# Mutating an antibody against a bacterial ubiquitin-like protein

The target is a bacterial ubiquitin-like domain-containing protein: MDNPNKPHRSLKVIVIYPPAANPFQDEIVSREETVGALKKRVLVAFGLTEGPQPDGSTTTYTLHHGKDELTDPSQSLGAIAGDKPVLQLKLAQQVTQGDGR

The starting antibody Fv, numbered sequentially along each chain: VH: DVQLQESGPSLVKPSQTLSLTCSVTGDSISSNYWSWIRKFPGNRLEYMGYVSNRGSTDYNPSLKSRISITRDTSKNQYYLDLNSVTTEDTATYYCANDFLQYWGQGTLVTVSA VL: DIVLTQSPATLSVTPGNSVSLSCRASQSVDFALHWYQQKSHESPRLLIKATDYRVSGIPSRFSGSGSGTDFTLSINSVETEDFGMYFCQQSNSLPFTFGGGTKLEIK

Predicted starting complex, target first:
Amino acid sequence: MDNPNKPHRSLKVIVIYPPAANPFQDEIVSREETVGALKKRVLVAFGLTEGPQPDGSTTTYTLHHGKDELTDPSQSLGAIAGDKPVLQLKLAQQVTQGDGR
Amino acid sequence: DVQLQESGPSLVKPSQTLSLTCSVTGDSISSNYWSWIRKFPGNRLEYMGYVSNRGSTDYNPSLKSRISITRDTSKNQYYLDLNSVTTEDTATYYCANDFLQYWGQGTLVTVSA
Amino acid sequence: DIVLTQSPATLSVTPGNSVSLSCRASQSVDFALHWYQQKSHESPRLLIKATDYRVSGIPSRFSGSGSGTDFTLSINSVETEDFGMYFCQQSNSLPFTFGGGTKLEIK
Repeated sequence: MDNPNKPHRSLKVIVIYPPAANPFQDEIVSREETVGALKKRVLVAFGLTEGPQPDGSTTTYTLHHGKDELTDPSQSLGAIAGDKPVLQLKLAQQVTQGDGR
Repeated sequence: DVQLQESGPSLVKPSQTLSLTCSVTGDSISSNYWSWIRKFPGNRLEYMGYVSNRGSTDYNPSLKSRISITRDTSKNQYYLDLNSVTTEDTATYYCANDFLQYWGQGTLVTVSA
Repeated sequence: DIVLTQSPATLSVTPGNSVSLSCRASQSVDFALHWYQQKSHESPRLLIKATDYRVSGIPSRFSGSGSGTDFTLSINSVETEDFGMYFCQQSNSLPFTFGGGTKLEIK
């Protein structure tokens, strides 16, 4: 974090997915990393995929900071963390039916 | 199935270094974060710190000048060293995984002259 | 450090009755509040993580609720094996901290 060879922009990120015994953690994340990029890495780490299911439903995942869903995939993690050196998020599964049929 | 087991001396003299080993089975210690926690007489629990999957550490500030957490990935073990102990360091010491879901059985360490 | 205050310190209950255990944080811990049971001579056992997620293998009579600074562990129809110590723990900020515990004992 105070590495003289890096910009002083490193962020520790923790993503809790309650069904998993261990959270996602990365101690050295660029503050410029976007919510969308983080989500992709997190889903891979948990072995999770989004998309249609055989029963006609669709599974997606959302990241949350506190009570707030992070809906803008282009938003930087640094903007969310502010001055804090650690950003803790929650990953939640969302199951939606197709068109309601 | 992840299992953790503490080992080390049960009695340490004041001013010495308390040294404990945690042996981990069912997971590679290089894949995760690993913690030390202690429970004092009177049921007070204190988080001591962790060693990360990259070997970096973060310590409770109350212990930072005295604590060292290290690991040996070839033995699948990680260690606690607590320097300059006093009788106030008498506690049951636990190793645990990252967010404290899997715990070792605990080992009582008494600091006494 | 975030201080977690548990109340009551001791809770006496007749088996079959329901109880609620309180944990209050000195500042918001968001959702990152976890509940443990510890019986004599045993290691802590994680019951509820992230406010309300019951860990696999934990009986459905245990449930968690709350947010921010106020959290509750509920035990519906207490059974004799439920007596012991209960701790809350926060993982929102380092260092992680624990509450002082609530002793659940037979009335």

Every structure and outcome here is a computational prediction, not a measurement.

1. Would heavy-chain N to T at position 32 and S to Q at position 56 tighten or loosen the grip on the target? Neither, the prediction suggests. In CDR-H1, T32 rests against target N22, which asparagine only grazed. In CDR-H2, Q56 still touches target E27 but loses serine's hydrogen bond. These changes may offset each other, and the starting design remains the running best.

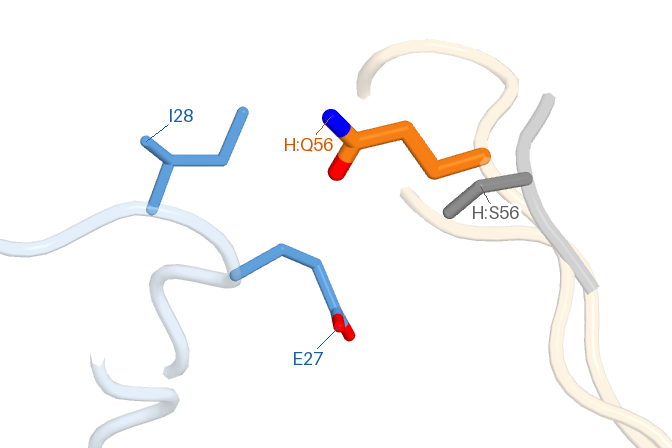
Heavy-chain S to Q at position 56 near target E27 and I28, with the old side chain gray, the new one orange and target residues blue. Each close-up shows one of several predicted models, with close polar atoms joined by dashes; the text counts only contacts that most of the models share.

2. What does heavy-chain Y to R at position 33 do to binding? It is predicted to impair it. Tyrosine lies against target Q25 and E27. Arginine hydrogen-bonds to Q25, but loses E27 and brings its positive charge near target K12, probably an unfavorable pairing. Heavy-chain Y102 also loses contact with target A21.

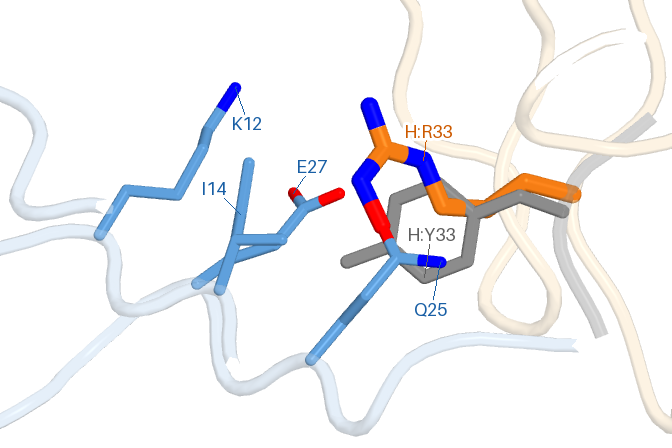
Heavy-chain Y to R at position 33, with target K12, I14, Q25 and E27.

3. How does light-chain Y to L at position 53 affect the interaction? The modelled interaction loosens sharply. This CDR-L2 tyrosine sits against target P18 and P19, and with leucine the antibody cannot be placed reliably. Prolines stack well on aromatic rings, so the missing flat face is a plausible cause.

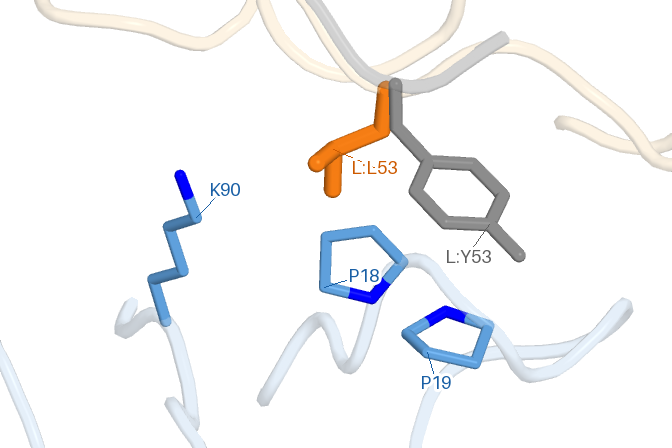
Light-chain Y to L at position 53, overlaid on the earlier design's pose beside target P18 and P19.

4. Does light-chain S to G at position 91 leave binding intact? No, predicted binding weakens. The CDR-L3 serine only brushes target I16 and Q88, and glycine keeps just the faint Q88 contact, while heavy-chain F99 gains target A21. These small shifts don't explain the loss, though glycine may make the loop too flexible.

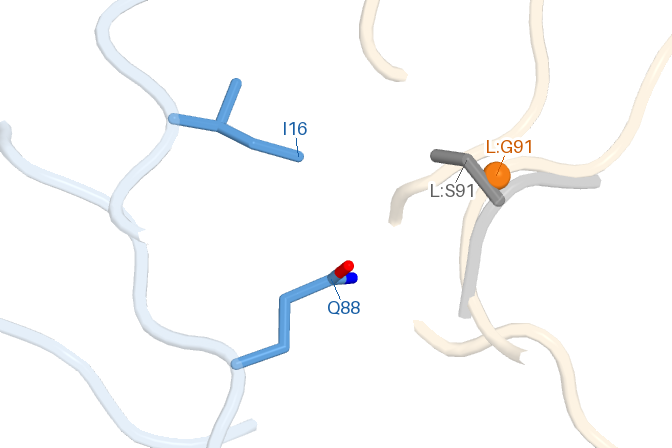
Light-chain S to G at position 91, with target I16 and Q88.

5. Would heavy-chain F to I at position 99 strengthen or weaken the hold? Weaken it greatly, by prediction. The CDR-H3 phenylalanine covers a hydrophobic patch of target I14, I16 and P23, and the isoleucine variant yields no dependable binding arrangement. Isoleucine is also hydrophobic, so its shape is the likelier problem.

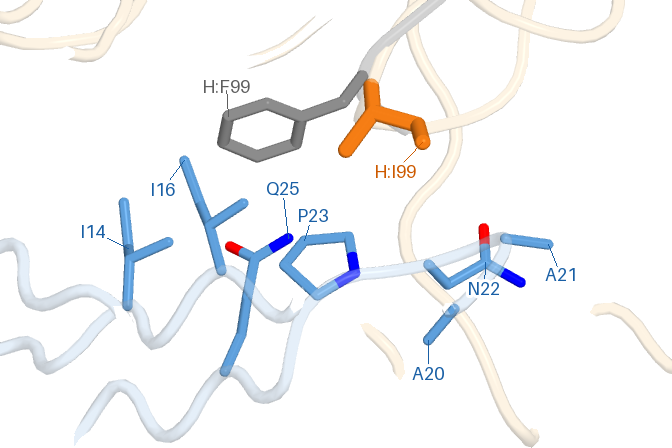
Heavy-chain F to I at position 99, with target I14, I16, P23 and neighbors.

6. What do heavy-chain D to N at position 98 and F to L at position 99 do to binding? They leave computed binding about unchanged. N98 gives up aspartate's hydrogen bond to target Q25 and only skims P23. L99 loses target I14 but holds I16 and P23. Leucine branches farther from the backbone than isoleucine, which may suit this patch, though the accompanying mutation clouds the comparison.

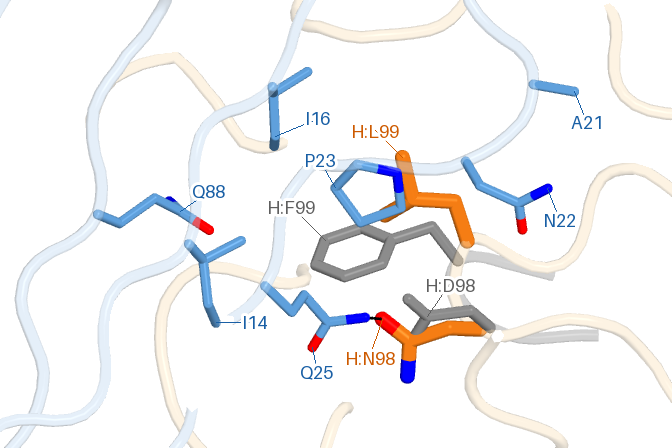
Heavy-chain D to N at position 98 and F to L at position 99, near target I14, I16, P23 and Q25.

7. What happens to the interaction with light-chain F to H at position 31? It is predicted to loosen severely. This CDR-L1 phenylalanine nestles against target I16, L89 and K90, whereas histidine leaves the complex's arrangement uncertain. A smaller, more polar ring probably serves this largely hydrophobic surface poorly.

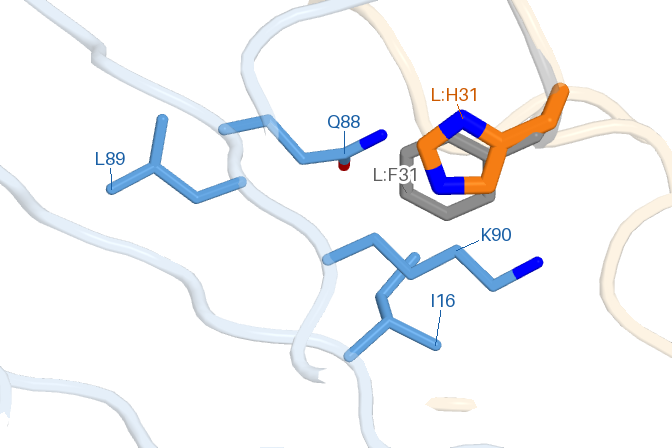
Light-chain F to H at position 31, with target I16, Q88, L89 and K90.

8. Does heavy-chain Y to F at position 33 preserve binding? Yes, and predicted binding improves. The ring still lies against target Q25 and E27, so the hydroxyl appears dispensable. Target E27 also switches a hydrogen bond from heavy-chain Y50 to S52, a rearrangement that may contribute. F33 is carried forward in the new running best.

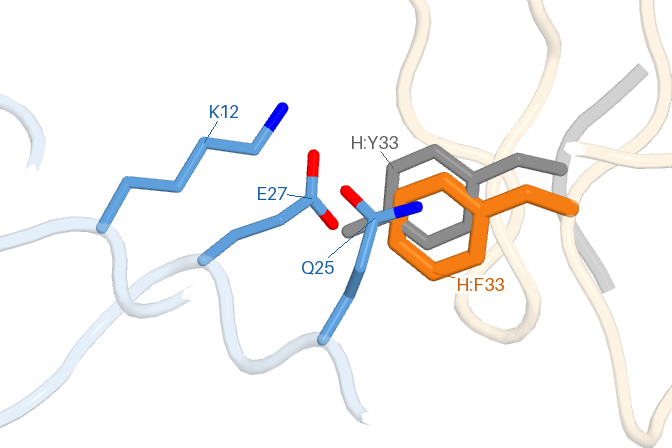
Heavy-chain Y to F at position 33, with target K12, Q25 and E27.

9. Would light-chain Y to F at position 53 tighten or loosen the grip? Neither is expected. Phenylalanine keeps target P18 and P19, supporting the idea that the ring is what matters here. Elsewhere, heavy-chain R54 gains target I28, while light-chain F31 and N92 lose their hold on target Q88. Y53 stays.

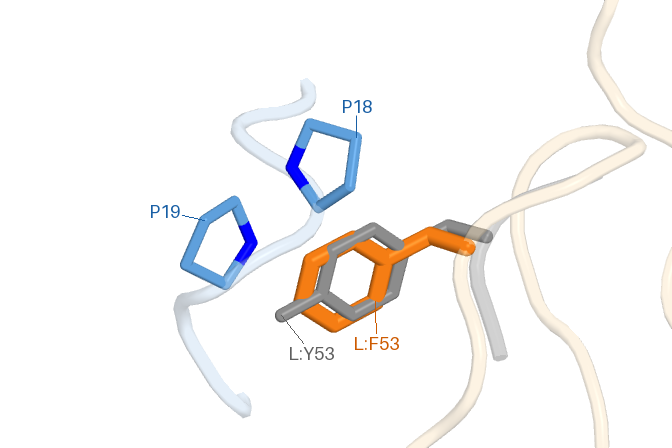
Light-chain Y to F at position 53, with target P18 and P19.

10. What does light-chain D to S at position 30 do to binding? Predicted binding holds about steady. The CDR-L1 aspartate hydrogen-bonds to the backbone of target G66, which serine hardly reaches. That bond seems to contribute little, and the running best is unchanged.

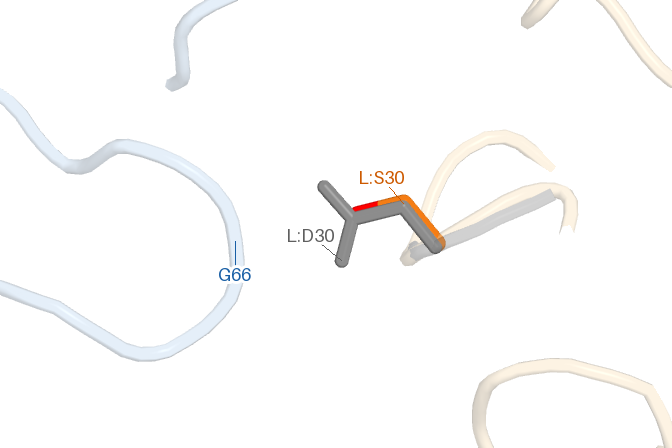
Light-chain D to S at position 30, with target G66.

11. How do light-chain A to V at position 32 and V to L at position 55 affect the interaction? They tighten it in the model. Alanine only grazed target Q88, but the larger V32 reaches target I16, while light-chain F31 loses Q88 and L89. Neither residue at position 55 makes a lasting target contact. Added hydrophobic packing is a plausible explanation, but neither mutation is tested alone. Both join the running best.

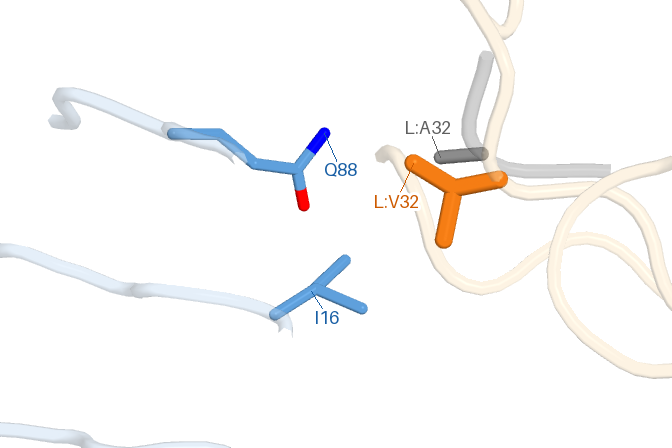
Light-chain A to V at position 32, with target I16 and Q88.

12. Do heavy-chain F to Y at position 99 and light-chain N to S at position 92 leave binding intact? Yes, essentially untouched in the prediction. Y99 meets target I16 and P23 as phenylalanine does, while S92 gives up asparagine's hydrogen bond to target Q88. The patch appears to tolerate a hydroxyl in this combination. Neither mutation is kept.

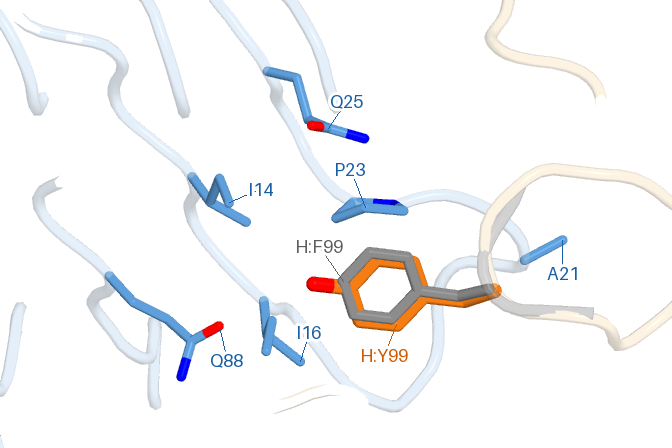
Heavy-chain F to Y at position 99, with target I14, I16, P23 and neighbors.

13. Would heavy-chain N to E at position 32 strengthen or weaken the hold? Likely neither, as modelled. In the running best, asparagine already rests against target N22, and glutamate does the same. The added charge seems to bring no advantage, so N32 stays.

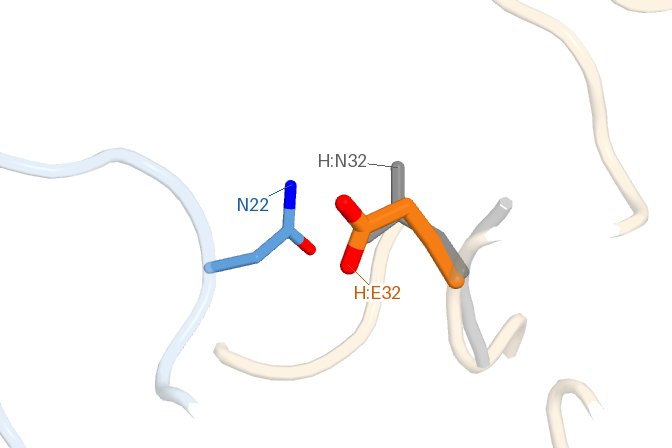
Heavy-chain N to E at position 32, with target N22.

14. What does heavy-chain D to S at position 98 do to binding? It enhances predicted binding. Serine keeps the hydrogen bond to target Q25, though it loses aspartate's contact with P23. A small, neutral side chain may make that bond without the cost of partly burying a charge. S98 enters the running best.

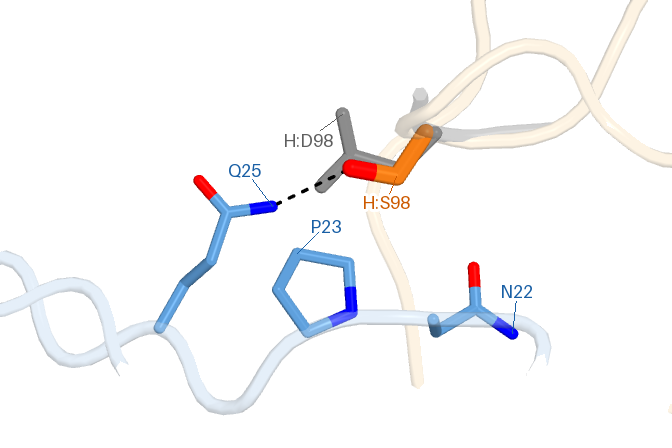
Heavy-chain D to S at position 98, with target N22, P23 and Q25.

15. What happens to the interaction with heavy-chain F to N at position 33? The computed interaction becomes far looser. Asparagine hydrogen-bonds to target Q25 but loses the ring's packing against Q25 and E27. Heavy-chain S52 and S56 lose their bonds to E27, and S98 switches from target Q25 to N22. The ring probably helps organize this polar network.

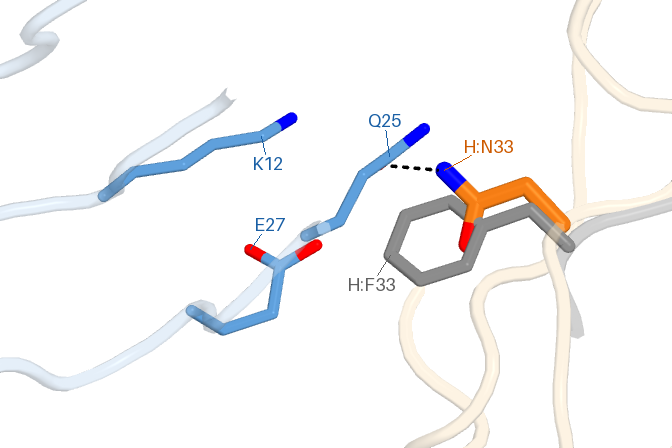
Heavy-chain F to N at position 33, with target K12, Q25 and E27.

16. Do heavy-chain Y to L at position 50 and S to E at position 98 preserve binding? No, they are predicted to impair it. L50 loses tyrosine's hydrogen bond to target K12 and finds no stable replacement. E98 still bonds to target Q25 but restores a negative charge. Either mutation could be responsible, and neither is kept.

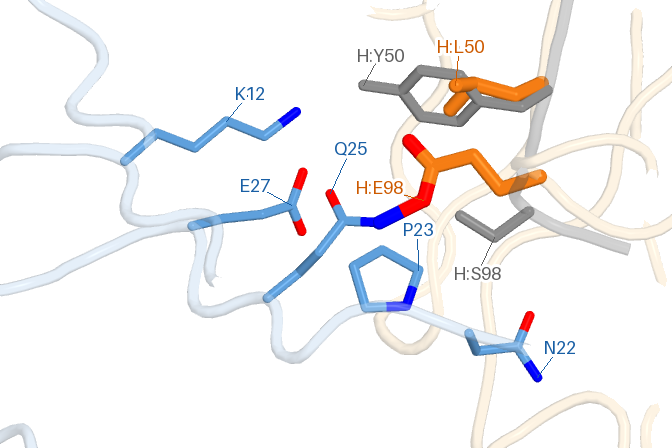
Heavy-chain Y to L at position 50 and S to E at position 98, near target K12, Q25 and E27.

The overall best is variant 14, carrying heavy-chain F33 and S98 and light-chain V32 and L55. Its interface is confidently modelled, and it is predicted to bind far better than the start.

Its sequence is: VH: DVQLQESGPSLVKPSQTLSLTCSVTGDSISSNFWSWIRKFPGNRLEYMGYVSNRGSTDYNPSLKSRISITRDTSKNQYYLDLNSVTTEDTATYYCANSFLQYWGQGTLVTVSA VL: DIVLTQSPATLSVTPGNSVSLSCRASQSVDFVLHWYQQKSHESPRLLIKATDYRLSGIPSRFSGSGSGTDFTLSINSVETEDFGMYFCQQSNSLPFTFGGGTKLEIK

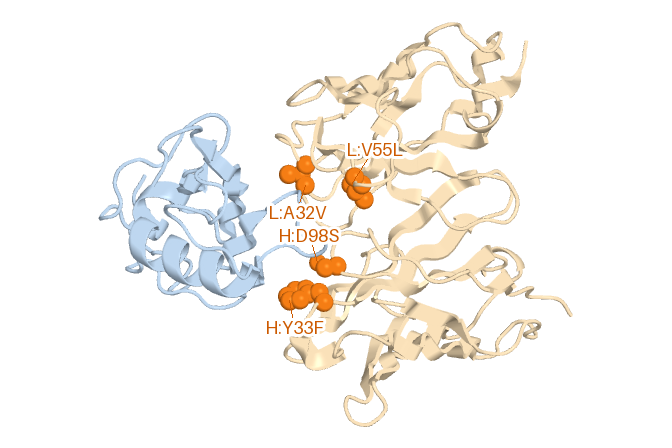
The final complex, with the target pale blue, the antibody pale orange and side chains that differ from the start as orange spheres.

So what does this target want? The predictions favor hydrophobic cover around target I16, supplied by light-chain F31 and heavy-chain F99, with light-chain V32 a likely help. Leucine and tyrosine are also tolerated at heavy-chain position 99 in paired variants. Target P18 and P19 favor an aromatic ring at light-chain position 53, and target Q25 and E27 favor one at heavy-chain position 33, preferably phenylalanine.

Among the polar contacts, the predictions favor small, neutral serine at heavy-chain position 98, bonding to target Q25. The best model also pairs heavy-chain Y50 with target K12, R54 with D26, and S52 and S56 with E27, while light-chain K49 bonds to the target's backbone at P18 and A20. None of these is tested alone.

The predictions argue against arginine or asparagine at heavy-chain position 33 and isoleucine at 99, and against histidine at light-chain position 31, leucine at 53 and glycine at 91. Above all, they favor keeping well-fitted rings over trading them for an extra hydrogen bond.